The starting design is a nanobody modelled against a bacterial DUF2442 domain-containing protein.

Target: MIPKVIEIKPLEGYRLWLRFHDGTSGTVDLSAELWGPMFEPLKDKNLFAQATIDPELETVTWPNGADLAPEFLYQQTVQS

Starting nanobody: EVQLQESGGGLVQAGGSLRLSCAASGSTSDIYVMGWYRQAPGKQREVVAVIVDNGRTFYVDSVKGRFTISRDNAKNTVYLQMNSLKPEDTAVYYCNVVRRSRRREAEWGKGTLVTVSS

A model of the two together, with the target as the first chain:
Amino acid sequence: MIPKVIEIKPLEGYRLWLRFHDGTSGTVDLSAELWGPMFEPLKDKNLFAQATIDPELETVTWPNGADLAPEFLYQQTVQS
Amino acid sequence: EVQLQESGGGLVQAGGSLRLSCAASGSTSDIYVMGWYRQAPGKQREVVAVIVDNGRTFYVDSVKGRFTISRDNAKNTVYLQMNSLKPEDTAVYYCNVVRRSRRREAEWGKGTLVTVSS
């Protein structure tokens, strides 16, 4: 089963608060994830804050096309 | 794998225009994002513009209103129209592609030099 992100709130410090389909919610810190060609531009805080839910992927995406695997986000949320 | 062939770089006066092209060949069915990055002397490579396979675009603030990215999905080719060029746009410009299945990795072109003289 693939987790589905249903709610998002961008926070300070390269963090997101997320809620998933099963009611799981929490804050993930993505500061260590901002590497490589798609994610390094997200070090710009204004771009990072434009995170949204992609309706087809049901996960987090940014205006430049960056996205994160929902399984990764879910694991980070439950481990926090 | 994907092979990238860039063209259109050169020397241009400030205020001028150039059009860069980059054609992708090989295993192109999984291409998700195509983009242009640049590296000026002594600086890290930075994003200039990207275009997603659904047409969504992103530009770094320093080029908004001057540069336009477009793609032809049938030809797997990305274009960068650069207008109102400034000396600070001088850099090696790199095309890249990002696969839908490997979003942390990119396949890169060899780069094309753009020199904007004052």

Numbering is sequential along each chain. The nanobody sits mostly on two target loops, around M38 and N64. Its CDR3 reaches target E33, W35, P37, M38, F39 and D67, while CDR2 lies along target T61 to N64. CDR1 touches target M38 and G65, and framework residues Y37 and V47 meet target P37 and P41. All structures and outcomes here are model predictions, untested by experiment.

## Trial 1: positions 29 and 105

The binder takes two substitutions, S to F at position 29 and E to T at position 105. Neither original residue touches the target steadily. The pair is predicted to weaken binding, and the variant has no reliable pose. Contacts do not explain this, though the loops may change shape.

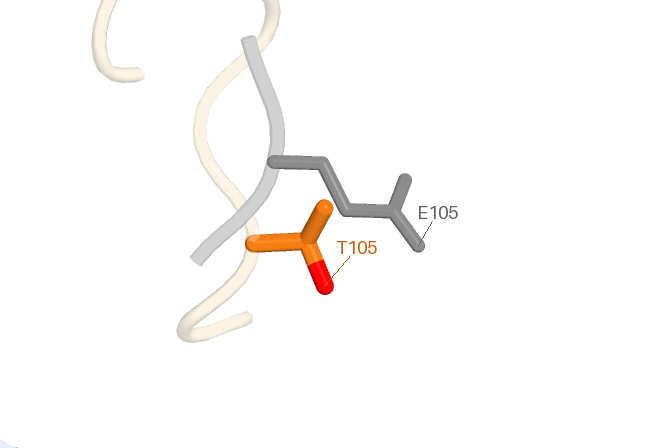
E to T at position 105, with old side chain gray and new orange; target residues, blue in close-ups, are too distant to appear. These views use one predicted model apiece and draw its polar contacts as dashes; the discussion ignores those that don't recur across predictions.

## Trial 2: positions 50 and 104

Next come V to I at position 50 and R to L at position 104. Binder V50 rests on target N64. Binder R104 hydrogen-bonds to the backbone of target E33 and W35, forms a salt bridge with E33, and lies against W35 and F39. Predicted binding weakens sharply, with no trustworthy placement. Leucine cannot supply arginine's polar bonds, a likely cost, though the isoleucine may contribute.

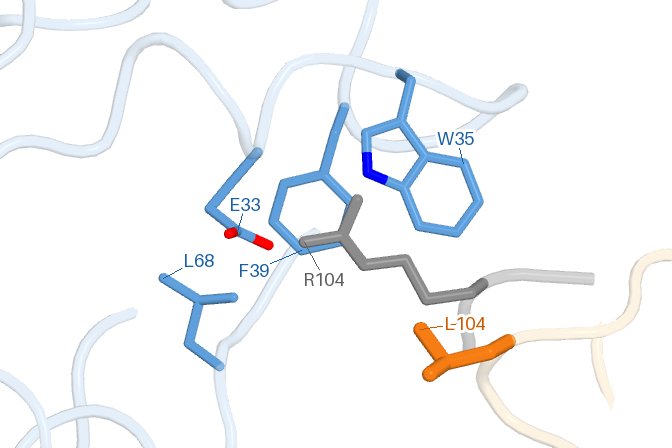
R to L at position 104, overlaid on the earlier pose, with target E33, W35 and F39.

## Trial 3: positions 33 and 56

This trial combines V to S at position 33 with R to Y at position 56. The valine contacts target M38, and the arginine hydrogen-bonds to target T61 and the backbone of W62 and P63. Together they are predicted to weaken binding greatly, leaving the pose uncertain. Serine offers less nonpolar surface and tyrosine fewer hydrogen-bond donors, so either could be responsible.

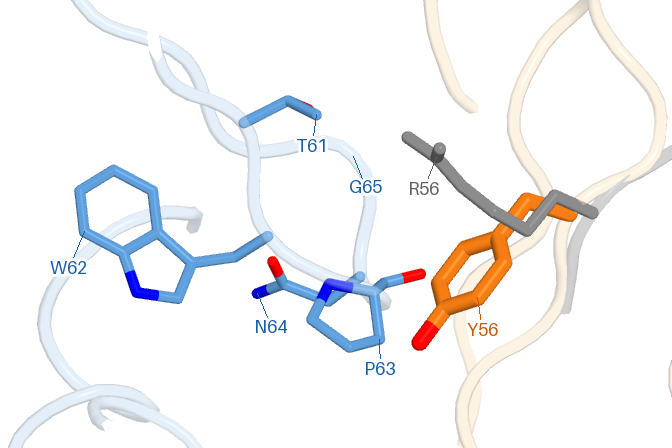
R to Y at position 56, overlaid on the earlier pose, with target T61 to G65.

## Trial 4: positions 33 and 103

V to R at position 33 alters the contact with target M38, and R to K at position 103 alters a salt bridge to target D67. The model predicts much weaker binding and settles on no pose. I suspect the long, charged arginine fits poorly against methionine, but the substitutions are not separated.

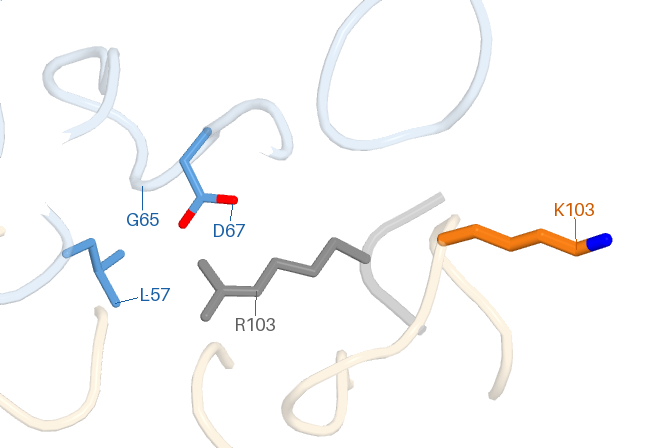
R to K at position 103, overlaid on the earlier pose, with target L57, G65 and D67.

## Trial 5: position 32

The lone substitution is Y to R at position 32, where tyrosine hydrogen-bonds to the backbone of target G65. It is predicted to weaken binding, and no dependable pose emerges. Target D67 is nearby, so positive charge alone seems insufficient here; side-chain geometry may matter.

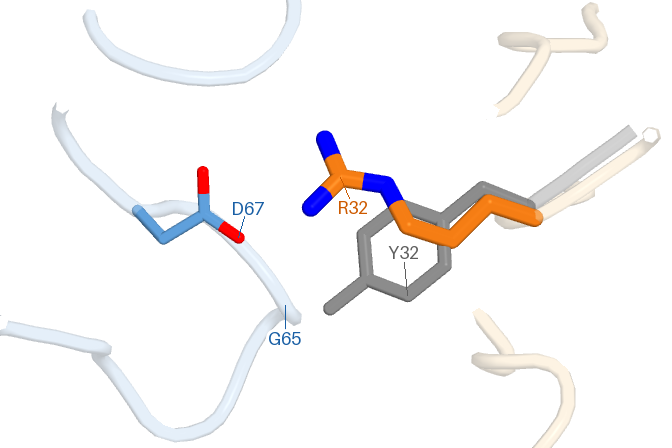
Y to R at position 32, overlaid on the earlier pose, with target G65 and D67.

## Trial 6: positions 32 and 58

Y to K at position 32, again at the bond to target G65, comes with F to Y at position 58, whose ring lies on target L47, P63 and N64. The pair is predicted to strengthen binding and becomes the incumbent, the best design so far.

Binder K32 keeps the G65 bond and adds a salt bridge to target D67, while binder Y58 retains L47 and N64 but leaves P63. Binder R103 gains a bond to the D67 backbone and contacts with target L68 and A69. Lysine's compact tip may fit where arginine's does not, although the tyrosine could share the credit.

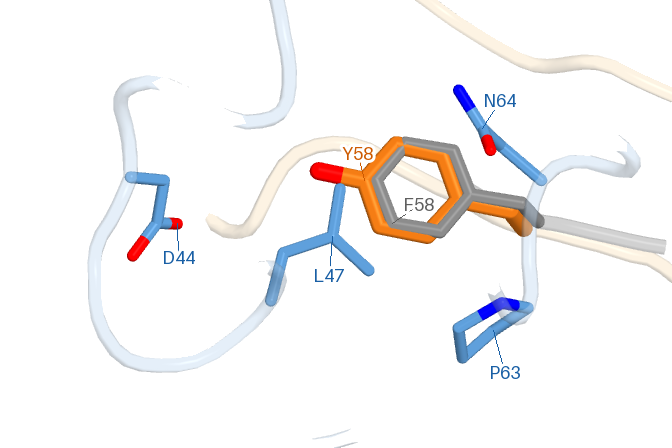
F to Y at position 58, with target D44, L47, P63 and N64.

## Trial 7: positions 52 and 58

Here V to I at position 52 accompanies Y to F at position 58. The valine sits on target G65, the tyrosine on target L47 and N64. Binding is predicted to weaken substantially, with no clear pose. Phenylalanine was accommodated at the start, which suggests isoleucine crowds the target backbone, though losing the hydroxyl may also matter.

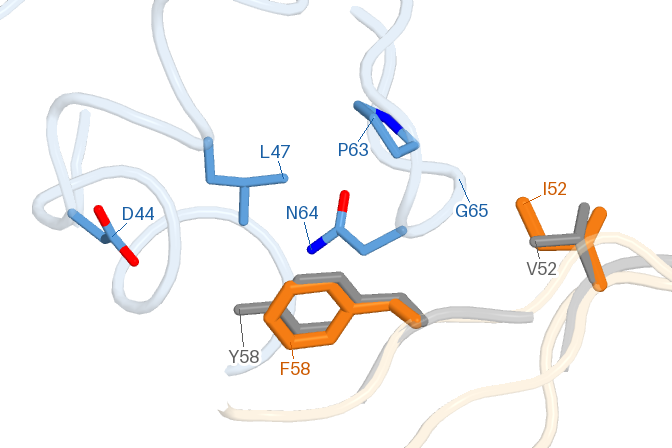
Y to F at position 58 and V to I at position 52, overlaid on the earlier pose, with target L47, N64 and G65.

## Trial 8: positions 98 and 104

V to A at position 98 changes a contact with target M38, and R to P at position 104 changes the residue bonded to target E33 and W35. A steep loss of binding is predicted, and the placement is unreliable. Alanine probably covers less of the methionine, while proline lacks arginine's donors and may distort CDR3.

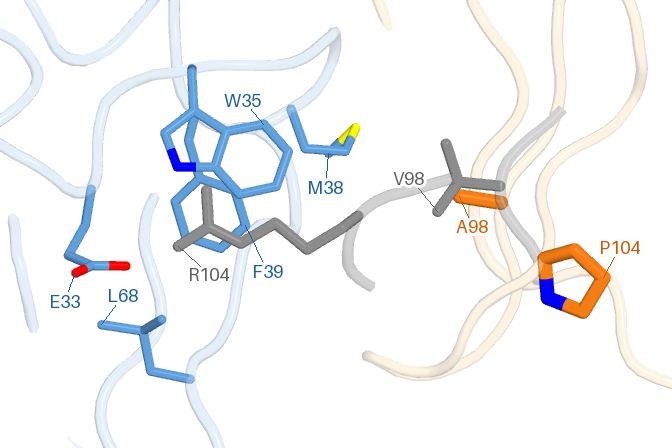
R to P at position 104 and V to A at position 98, overlaid on the earlier pose, with target E33, W35 and M38.

## Trial 9: position 103

R to I at position 103 replaces a residue that forms a salt bridge and a backbone hydrogen bond with target D67 and touches target L68 and A69. Predicted binding strengthens, and the isoleucine is carried forward.

Binder I103 lies against target M38 and F39 instead. Covering this hydrophobic patch apparently outweighs the lost polar bonds, perhaps because binder K32 already pairs with D67.

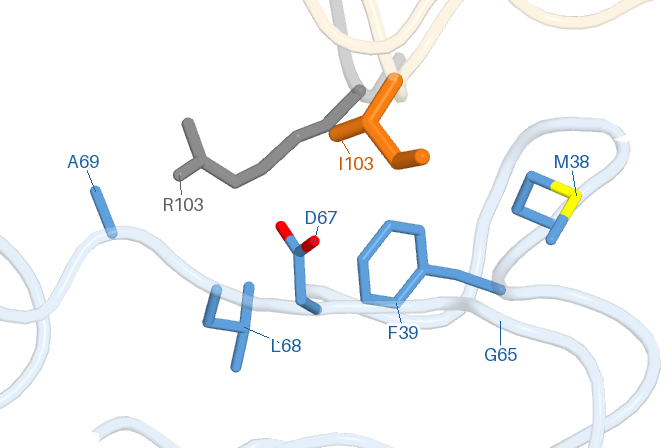
R to I at position 103, with target M38, F39, D67, L68 and A69.

## Trial 10: positions 98 and 104

The substitutions are V to I at position 98, against target M38, and R to W at position 104, against target E33, W35 and F39. They are predicted to weaken binding severely, without a credible pose. Tryptophan offers packing surface but no salt bridge, and either bulkier shape might crowd the site.

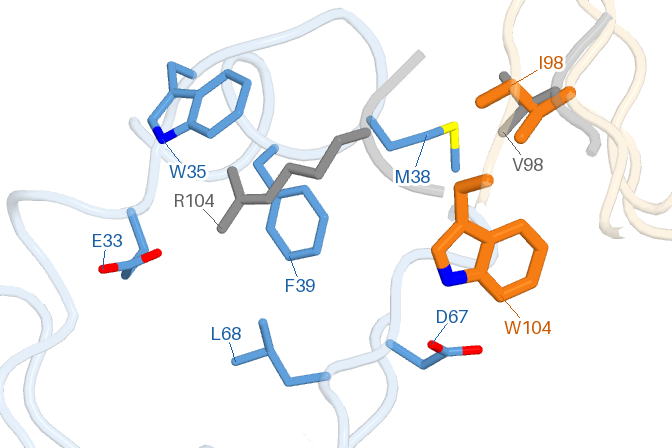
R to W at position 104 and V to I at position 98, overlaid on the earlier pose, with target E33, W35, M38 and F39.

## Trial 11: positions 96 and 103

N to K at position 96 is paired with I to V at position 103. The asparagine only grazes target P37, while the isoleucine meets target M38 and F39. Much weaker binding is predicted, and the pose is unresolved. Valine may fall short of the patch, or lysine may put an unpaired charge beside P37.

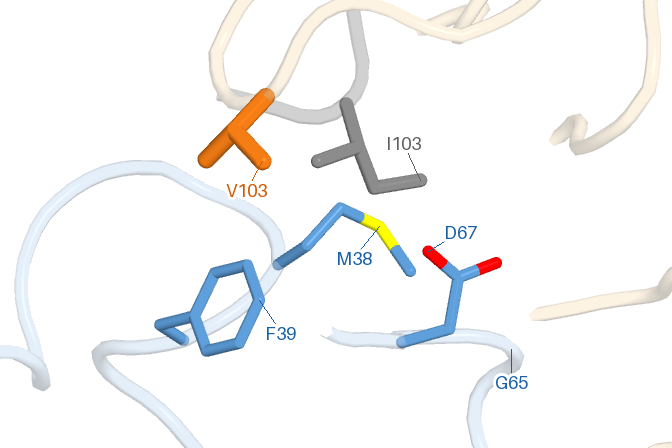
I to V at position 103, overlaid on the earlier pose, with target M38 and F39.

## Trial 12: positions 32 and 104

K to Q at position 32 affects the bonds to target G65 and D67, and R to K at position 104 those to target E33 and W35. The combination is predicted to weaken binding markedly, with no secure placement. Glutamine cannot form the salt bridge, and lysine, though positive, probably cannot span arginine's several partners.

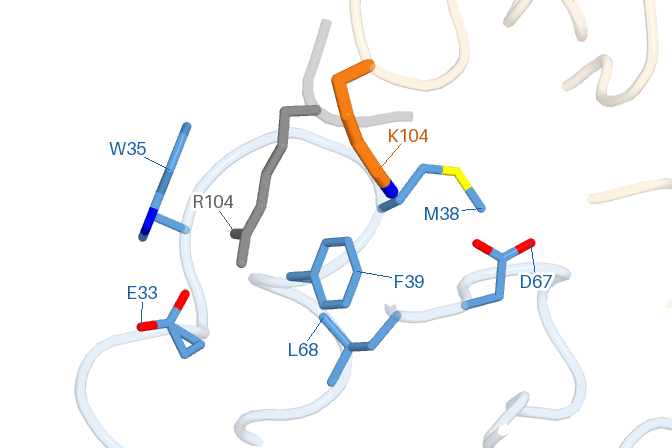
R to K at position 104, overlaid on the earlier pose, with target E33, W35 and F39.

## Trial 13: position 104

R to S at position 104 is made alone, at the contact with target E33, W35 and F39. Predicted binding weakens drastically, and no convincing pose remains. This isolates the arginine's importance, which likely comes from combining reach, charge and hydrogen bonding.

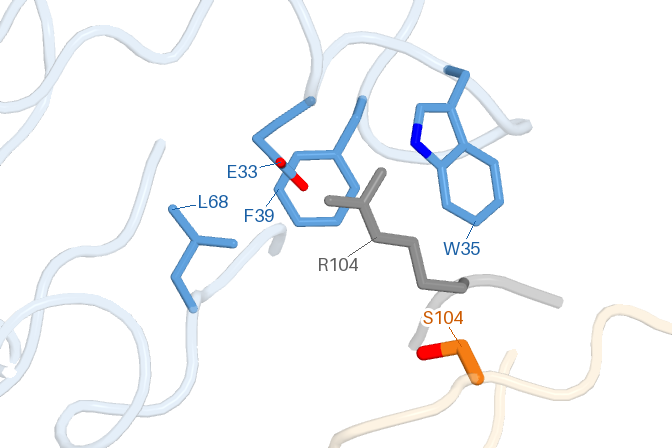
R to S at position 104, overlaid on the earlier pose, with target E33, W35 and F39.

## Trial 14: positions 33 and 104

V to N at position 33, beside target M38, joins R to F at position 104, beside target E33, W35 and F39. The prediction is far weaker binding and an uncertain pose. An aromatic ring presumably cannot replace arginine's polar bonds, and that loss obscures asparagine's effect.

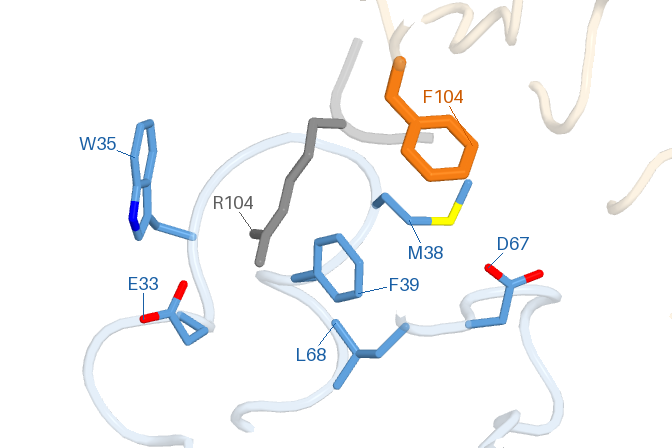
R to F at position 104, with target E33, W35, M38 and F39.

## Trial 15: positions 33 and 54

This variant has V to T at position 33 and N to D at position 54. The valine touches target M38, and the asparagine has no lasting target contact. The two are predicted to strengthen binding and enter the incumbent.

Binder T33 still meets M38, probably because it shares valine's size and branching. Binder D54 makes no steady contact, but nearby R56 regains its hydrogen bond to target T61. The aspartate might help orient that arginine, though neither substitution is isolated.

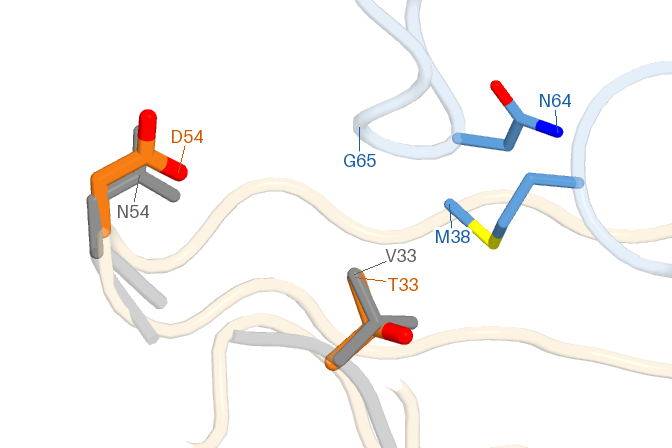
V to T at position 33 and N to D at position 54, with target M38, N64 and G65.

## Trial 16: positions 33 and 96

T to V at position 33, against target M38, comes with N to S at position 96, at the fringe of target P37. Stronger binding is predicted, and both are kept.

Binder V33 maintains the M38 contact, S96 has no steady partner, and I103 loses its own contact with M38. These contacts do not explain the gain, although valine may suit methionine better than threonine does.

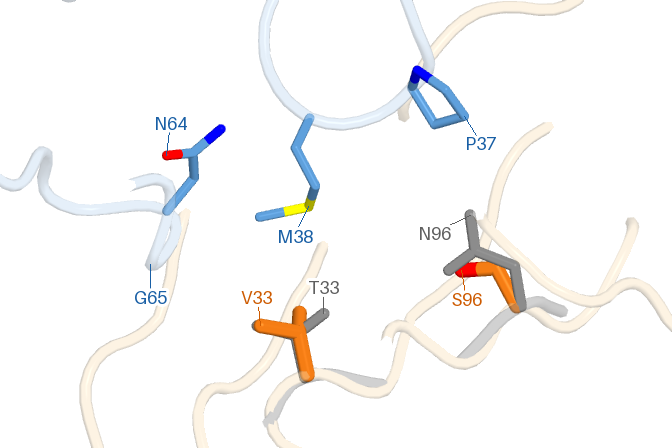
T to V at position 33 and N to S at position 96, with target P37 and M38.

## Trial 17: position 33

V to L at position 33 changes only the residue resting on target M38. It is predicted to weaken binding considerably.

Leucine still touches M38, and binder Y58 and I103 pick up target P63 and M38 respectively. However, binder K32 loses its hydrogen bond to target G65, and binder V52 loses contact with that glycine. The larger side chain probably pushes its neighbors off this loop.

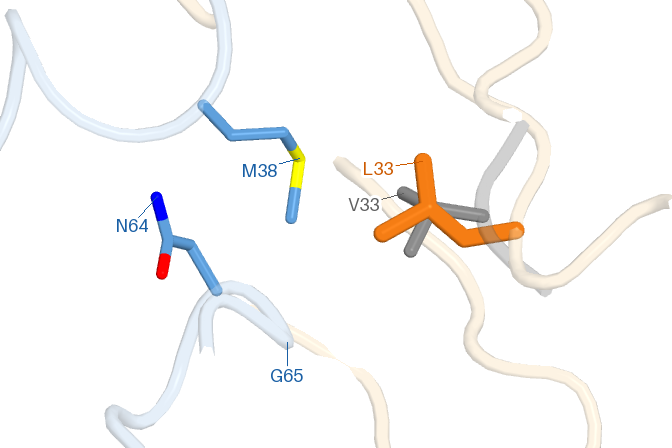
V to L at position 33, with target M38, N64 and G65.

## What the predictions favor

The best design comes from trial 16, with a confidently modelled interface and far stronger predicted binding than the start. It carries Y to K at position 32, N to D at position 54, F to Y at position 58, N to S at position 96 and R to I at position 103.

Final nanobody: EVQLQESGGGLVQAGGSLRLSCAASGSTSDIKVMGWYRQAPGKQREVVAVIVDDGRTYYVDSVKGRFTISRDNAKNTVYLQMNSLKPEDTAVYYCSVVRRSRIREAEWGKGTLVTVSS

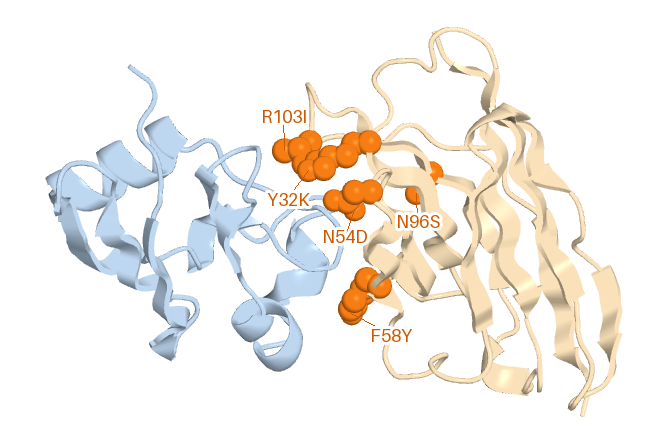
The final complex, target pale blue and binder pale orange, with side chains that differ from the start as orange spheres.

The predictions favor arginine at binder position 104, bonded to target E33 and W35; every variant replacing it fares far worse. Around target M38 and F39 they favor closely fitted aliphatic residues: valine at binder positions 33 and 98, and isoleucine at 103. Position 33 accepts similarly shaped threonine, but leucine appears too large.

Along the other target loop, they favor binder K32 reaching G65 and D67, R56 bonding to T61 and W62, valines at 50 and 52, and Y58 over L47 and N64, though paired substitutions make these preferences less certain. Binder D54 and S96 accompany gains without steady contacts, while framework Y37, V47 and W108 cover target P37 and P41. The predictions argue against losing R104, adding bulk at the snug valine sites, and assuming that arginine and lysine are interchangeable.